# Edits to a minibinder against a Staphylococcaceae dephospho-CoA kinase/protein folding accessory domain-containing protein

The target is a dephospho-CoA kinase/protein folding accessory domain-containing protein from Staphylococcaceae.

Target sequence: MDSVQVVPYNSIWQHLFLEEKKYLQSLLKEHSVNIEHIGSTAIPGLSAKPIIDILMVVKDSETIDEFTEELSALGYENEGERGVIGNRYFKKYNQFGEVSHHLHIYDEGSPHITRLISFREYLRNFNGERERYSQLKHHLALDFPANSNEYYQGKDSMIKEFEKKANKWYMNTKDIATNH

Starting minibinder: MELSPRAKEKTIKYAKRYLYRFYRDGDISEDALREYLAIVEGEDFDAIYEVFSELFDIIYEKMPKGEYYSQYD

Co-folded model of the target and the binder:
Amino acid sequence: MDSVQVVPYNSIWQHLFLEEKKYLQSLLKEHSVNIEHIGSTAIPGLSAKPIIDILMVVKDSETIDEFTEELSALGYENEGERGVIGNRYFKKYNQFGEVSHHLHIYDEGSPHITRLISFREYLRNFNGERERYSQLKHHLALDFPANSNEYYQGKDSMIKEFEKKANKWYMNTKDIATNH
Amino acid sequence: MELSPRAKEKTIKYAKRYLYRFYRDGDISEDALREYLAIVEGEDFDAIYEVFSELFDIIYEKMPKGEYYSQYD
């Protein structure tokens, strides 16, 4: 049964990410370039399902295929590319059989890296937009408490809006910070 | 600072794979394919990202519902 649970932001999520980052860095060592906390649990003040989404930037995602057994020992189940070219996706489950972490692996240079980081940074910096998203999530969780498909589909329009706004805002900010 | 030679190579490789798939599937025109390939081969990686920022909706439509945007939840 797919239960939809949206809870207020919990500062423990940052600590859970940092703990998991440590395990992943120890395992992947020089193969990883950067490990970032992404998704709603990386955004203070944003209500979320309590799943830690992790972006891992690597030198070569094909090499990650060779670490599938080591990642499995950490509790990660390999989900493959899931229709996204160059992506490697893993899910980690807690002791109750619930998903606790999503691991999103992209090659350095992937446009998906900027897509995910800009969304996070946008909502970190725009309180009104963050509150709009929290309200939508709570509304959808109340309307669809046992139907995750309807919950995710109900967010599509707002996520598309935020993705476009985040991309434009972030690219302008990045241009100022890097080149003038 | 700048992407490594390997990262640049993979970025161009995957960008081309996406563009040819989109064209083959009828998502973009031949004129659009030609224009986007020229941008990819010019190796301006910010320009490449801008091309793909407009094409992410196509990627979304080819995934199981909810999975693309679950990365934001």

All structures are computer models, and every effect on binding is predicted from them rather than measured.

## Tyr18→Phe and Phe56→His

In the starting binder, the first parent, Tyr18 (helix 1) hydrogen-bonds to the target's His112 and Ile85 backbone. Binder Phe56 (helix 3) lies against target Pro111, His112 and Arg115. Predicted affinity for the mutant: a decline from the parent, which is retained.

The mutant cannot be placed reliably on the target, so no contacts explain the decline, and either edit may be responsible.

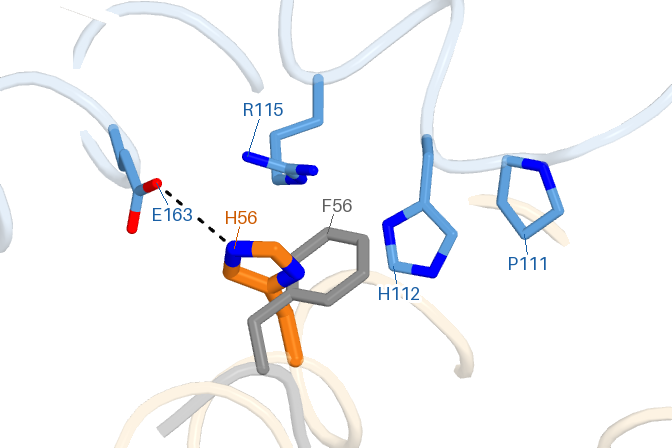
Phe56→His near target Pro111, His112 and Arg115, with the old side chain gray, the new one orange and target residues blue. Here and below, any dashes link polar atoms that lie close in one sampled model; some don't hold up in repeat predictions, and the text doesn't count them.

## Glu67→Met and Asp73→Glu

Binder Glu67 (helix 4) forms a salt bridge with target Arg82, and the terminal Asp73 pairs with target Lys137 and Lys155. Applied to the parent, these edits are predicted to be about binding-neutral and are not kept.

Met67 rests on target Val84, Asn87 and Tyr89, while Glu73 pairs with target Lys49 and hydrogen-bonds to Tyr152. The new contacts may simply offset the old.

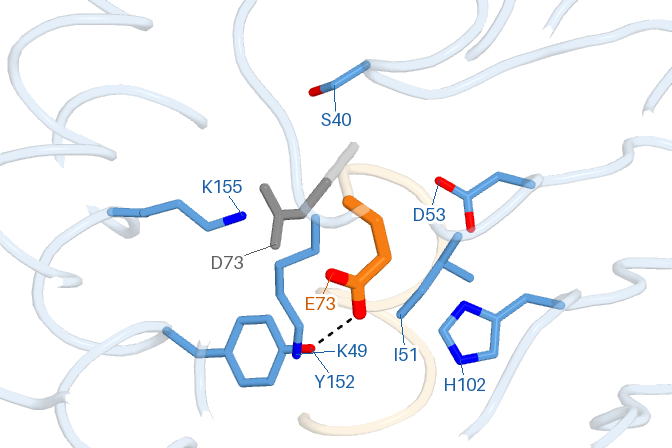
Asp73→Glu among target Lys49, Asp53, Tyr152 and Lys155.

## Ala7→Leu and Lys65→Arg

Binder Ala7 (helix 1) touches target Glu108, and Lys65 (helix 4) only grazes target Asn149, Gln153 and Asp156. If both edits are made, the target is expected to find the binder an essentially unchanged partner. The parent stays.

Leu7 still meets target Glu108, and Arg65 hydrogen-bonds to target Gln153. Helix 1 loses its salt bridges to target Asp60, possibly cancelling any gain.

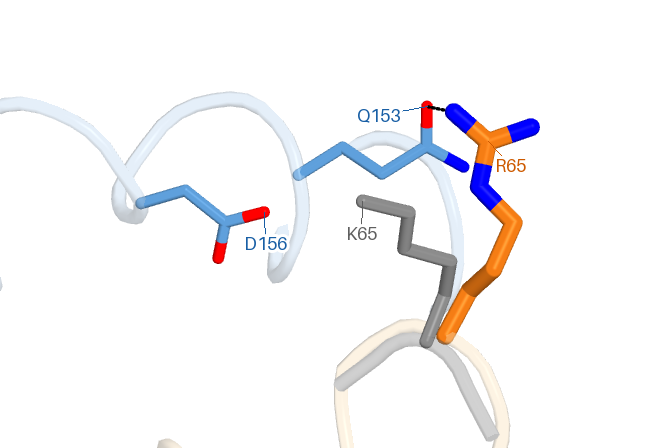
Lys65→Arg beside target Gln153 and Asp156.

## Ala7→Gly and Tyr72→Phe

Binder Ala7 adjoins target Glu108. Tyr72 (helix 4) nestles among target Leu116, Phe119 and Ile159 and hydrogen-bonds to Arg115 and Glu163. With these edits, predicted affinity stays roughly put, and neither is carried forward.

Gly7 has no stable contact. Phe72 loses the hydrogen bonds but keeps the hydrophobic packing, suggesting that the ring matters more than its hydroxyl.

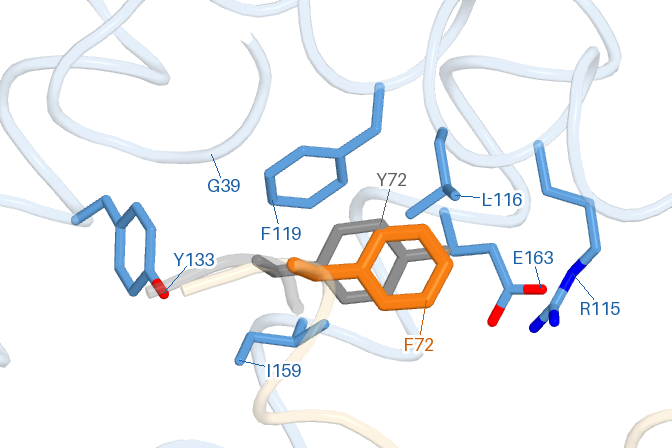
Tyr72→Phe among target Arg115, Leu116, Phe119 and Ile159.

## Arg17→Phe and Asp73→Thr

Binder Arg17 (helix 1) leans on target Ile85, and Asp73 pairs with target Lys137 and Lys155. The binder carrying both edits roughly matches the parent in predicted binding and does not replace it.

Phe17 keeps the Ile85 contact. Thr73 touches target Ile51 and hydrogen-bonds to Asp53, so the terminal salt bridges appear replaceable.

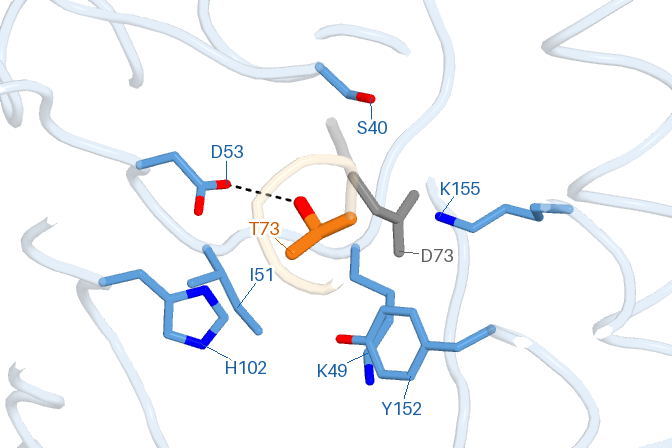
Asp73→Thr near target Ile51, Asp53 and Lys155.

## Phe56→Leu and Glu67→Phe

Binder Phe56 covers target Pro111, His112 and Arg115, while Glu67 pairs with target Arg82. Mutant versus parent: they are predicted to bind about equally, and the parent stays.

Leu56 hardly reaches the target, whereas Phe67 spreads over target Arg82, Val84 and Tyr89. Either the ring at 56 is dispensable or the new packing compensates for it.

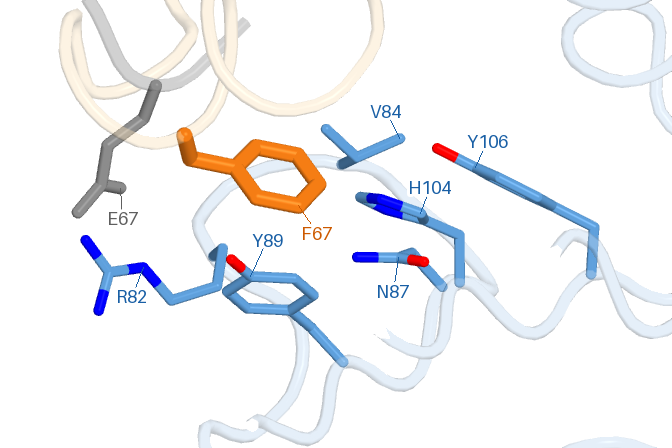
Glu67→Phe beside target Arg82, Val84 and Tyr89.

## Arg17→Glu and Tyr69→Arg

Binder Arg17 rests on target Ile85, and Tyr69 (helix 4) only brushes target Asp156. Predicted affinity: a large improvement over the parent. This mutant becomes the new parent.

Arg69 forms a salt bridge with target Asp156, while Glu17 still touches Ile85. Elsewhere, binder Phe56 and Tyr60 gain packing against target Lys160 and Ile159, respectively. The new charge pair is the likeliest reason, although the edits are not tested separately.

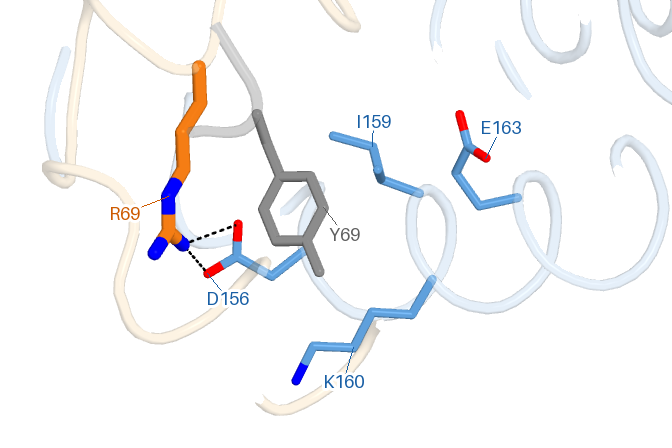
Tyr69→Arg near target Asp156, Ile159 and Lys160.

## Phe52→Glu and Tyr72→Ile

Binder Phe52 (helix 3) sits on target Pro111, and Tyr72 lies against target Leu116, Phe119 and Ile159. Applied to the parent, these edits strongly disfavor predicted binding and are discarded.

Glu52 brings a charge against the nonpolar proline, and Ile72 no longer reaches target Phe119. The loss of either aromatic ring could account for the drop.

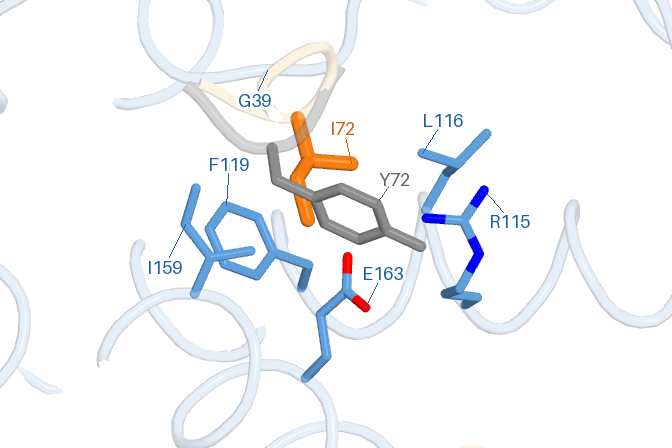
Tyr72→Ile among target Leu116, Phe119 and Ile159.

## Glu61→Tyr and Gln71→Leu

Binder Glu61 (helix 3) pairs with target Lys160 but lies close to the like-charged Asp156. Gln71 (helix 4) contacts target His104 and Leu116. With both edits built in, the target is expected to find a much looser partner, so the parent stays.

Tyr61 makes no lasting contact. Leu71 adds packing against target Ile38 and Asp53, but binder Glu67 and Tyr68 lose hydrogen bonds to target His102 and Asn87. The lost polar interactions may outweigh the added packing.

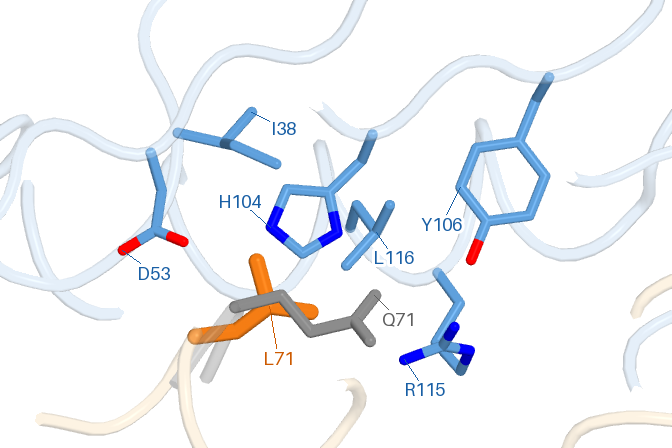
Gln71→Leu near target Ile38, Asp53, His104 and Leu116.

## Met1→Glu and Asp57→Trp

The binder's terminal Met1 skims target Lys174, and Asp57 (helix 3) touches target Lys160. In the event of these edits, affinity is predicted to decrease, and neither is kept.

Glu1 finds no steady partner. Trp57 lies on target Lys160, but binder Phe56, Tyr60 and Glu61 lose their packing there, suggesting that the bulky indole displaces its neighbors.

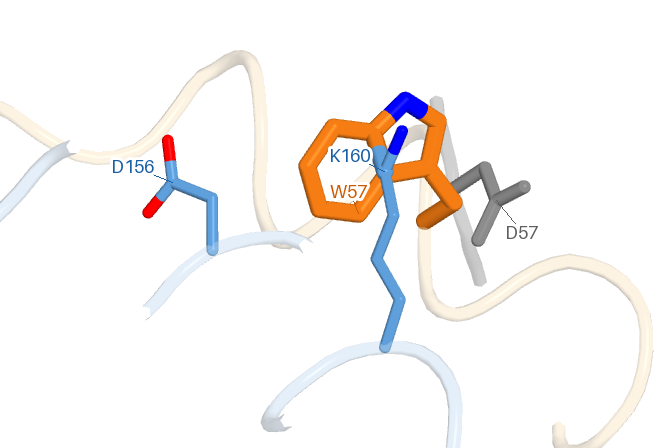
Asp57→Trp beside target Asp156 and Lys160.

## Arg69→His and Tyr72→Met

Binder Arg69 pairs with target Asp156, and Tyr72 occupies the target's Leu116, Phe119 and Ile159 patch. The binder carrying both edits falls far short of the parent in predicted binding and is dropped.

His69 hydrogen-bonds to target Asp156 but, being mostly uncharged, is probably a poor substitute for arginine. Met72 loses target Leu116, which may also contribute.

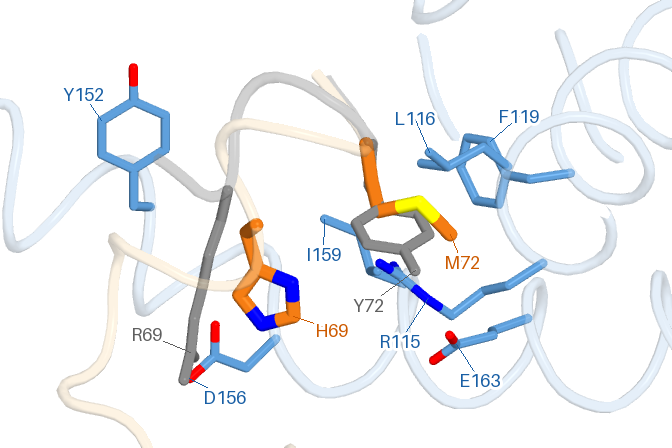
Arg69→His and Tyr72→Met near target Leu116, Phe119, Asp156 and Ile159.

## Phe52→Leu and Ser70→Gln

Binder Phe52 contacts target Pro111. Ser70 (helix 4) hydrogen-bonds to target Asp53 and His102 and touches Tyr152. Mutant versus parent: the mutant is predicted to bind far more weakly, and the parent stays.

Leu52 still meets target Pro111, while Gln70 keeps only the Tyr152 contact. Glutamine may be too long for this polar site, or leucine may cover the proline less well than a flat ring does.

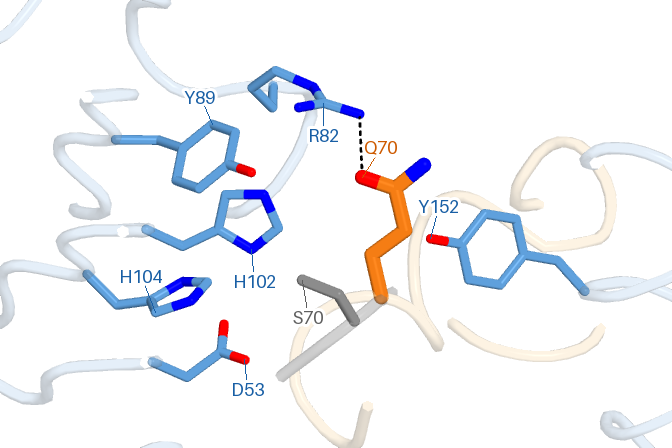
Ser70→Gln among target Asp53, His102 and Tyr152.

## Tyr72→Arg and Asp73→Leu

Binder Tyr72 rests on target Leu116, Phe119 and Ile159, and Asp73 forms salt bridges with target Lys137 and Lys155. Predicted affinity: a decline from the parent, which is retained.

Arg72 places its positive charge near target Arg115. Leu73 leaves the lysines for target Phe119 and Ile159. Charge repulsion and lost polar contacts are both plausible causes.

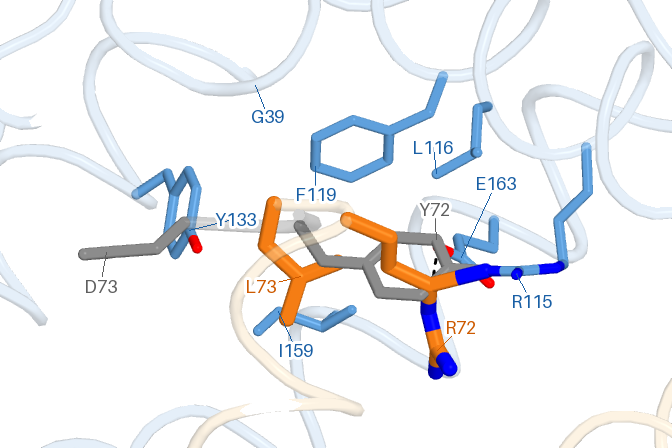
Tyr72→Arg and Asp73→Leu near target Arg115, Leu116, Phe119 and Ile159.

## Arg21→Val and Ser70→Thr

Binder Arg21 (helix 1) hydrogen-bonds to the target's Gly83 backbone and touches Ile85, while Ser70 bonds to target Asp53 and His102. Applied to the parent, these edits are about neutral for modelled binding and are not kept.

Val21 scarcely reaches target Ile85. Thr70, like Gln70, retains only target Tyr152, so losing serine's hydrogen bonds is unlikely by itself to explain that earlier mutant's decline.

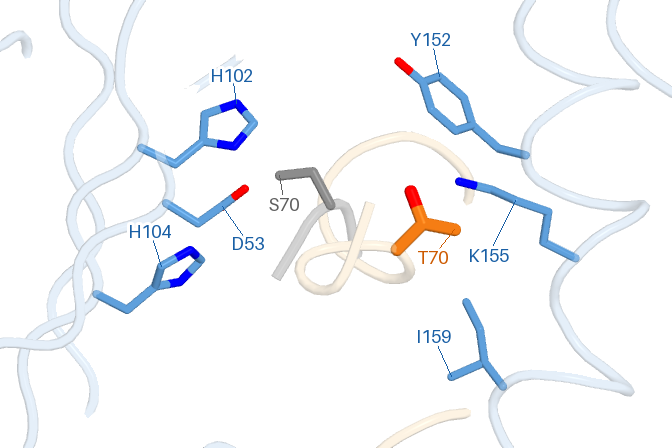
Ser70→Thr among target Asp53, His102 and Tyr152.

## Ala7→Leu and Glu67→Gln

In this parent, Ala7 only grazes target Glu108 and Gly109, while Glu67 pairs with target Lys91 and hydrogen-bonds to His102. If both edits are made, the target is expected to find a tighter partner. This mutant becomes the parent.

Leu7 lies against target Glu108, and nearby binder Tyr14 gains packing on target Gly109 and Ser110. Gln67 hydrogen-bonds to target Asn87 and rests on Tyr89. Earlier mutants with Leu7, Met67 or Phe67 show no gain, hinting at a role for the amide, but their parent and accompanying edits differ.

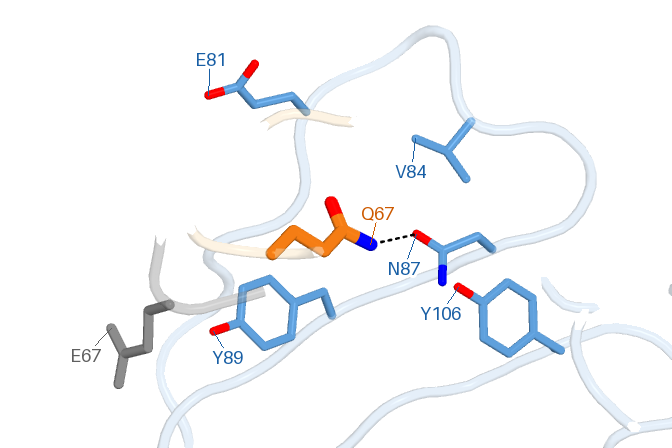
Glu67→Gln near target Asn87 and Tyr89, with the old binder laid onto the new pose.

## Asp46→Asn and Ser53→Ala

In binder helix 3, Asp46 sits near the like-charged target Asp175, and Ser53 touches target Asn167. With these edits, computed affinity stays about level, and the parent is retained.

Asn46 only brushes the target, and Ala53 keeps the Asn167 contact. The repulsion that is removed probably costs little in the first place.

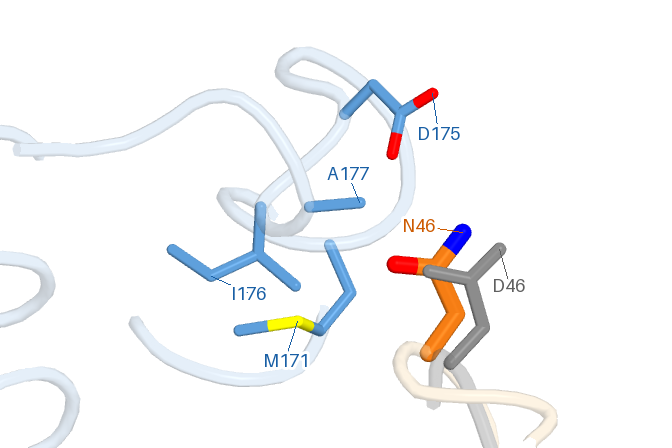
Asp46→Asn beside target Met171, Asp175 and Ile176.

## Gly66→Asp and Asp73→Asn

Binder Gly66 (helix 4) hardly contacts target Tyr89, and Asp73 now hydrogen-bonds to target Tyr152 and, backbone to backbone, Ser40. The binder carrying both edits outperforms the parent in predicted binding, and both are kept.

Asp66 forms a salt bridge with target Arg82. Asn73 touches target Ile51 and hydrogen-bonds to Asp53, His102 and Tyr152. The added charge pair may help, as may a neutral amide beside the target's acidic Asp53, but their effects cannot be separated.

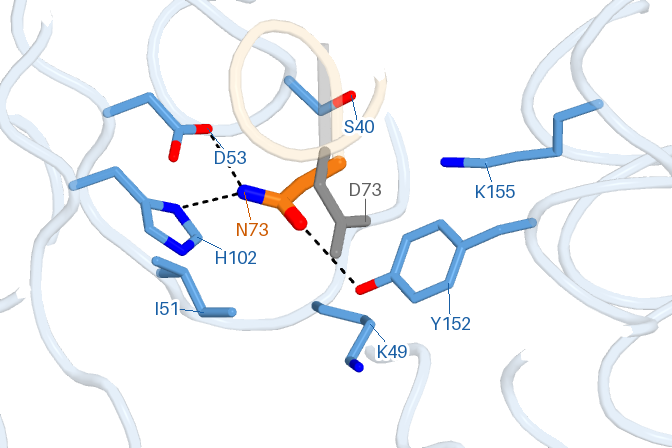
Asp73→Asn among target Ile51, Asp53, His102 and Tyr152.

## Ala7→Leu, Arg17→Glu, Gly66→Asp, Glu67→Gln, Tyr69→Arg and Asp73→Asn combined

The last mutant is the best design overall. It is predicted to bind far better than the starting binder, and its interface is modelled with confidence.

Final sequence: MELSPRLKEKTIKYAKEYLYRFYRDGDISEDALREYLAIVEGEDFDAIYEVFSELFDIIYEKMPKDQYRSQYN

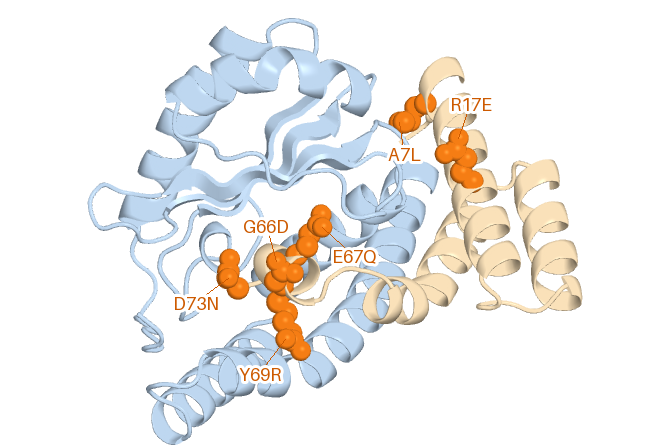
The final complex, with the target pale blue, the binder pale orange and side chains that differ from the start as orange spheres.

## What the predictions favor

Binder helix 4 and the C-terminus carry much of the modelled interface. Because all edits come in pairs, preferences at single positions are inferences. The predictions favor complementary charges, with Arg69 facing target Asp156 and Asp66 facing target Arg82. They also favor an aromatic ring, Tyr or Phe, at 72 against target Leu116, Phe119 and Ile159. Around these, the preferred binder side chains are polar and neutral: Gln at 67 and 71, a small Ser or Thr at 70, and Asn at 73.

Helices 1 and 3 cover the target around Ile85, Pro111 and His112. Here the predictions support keeping binder Tyr18 and Phe52, whereas positions 7, 17, 21, 46 and 53 appear tolerant.

The binder changes to avoid, each part of a mutant predicted to bind less well, are a nonaromatic residue at 52 or 72, Leu at 71 or 73, His at 69, Gln at 70, a bulky ring at 57 or 61 beside target Lys160, and Phe18 combined with His56.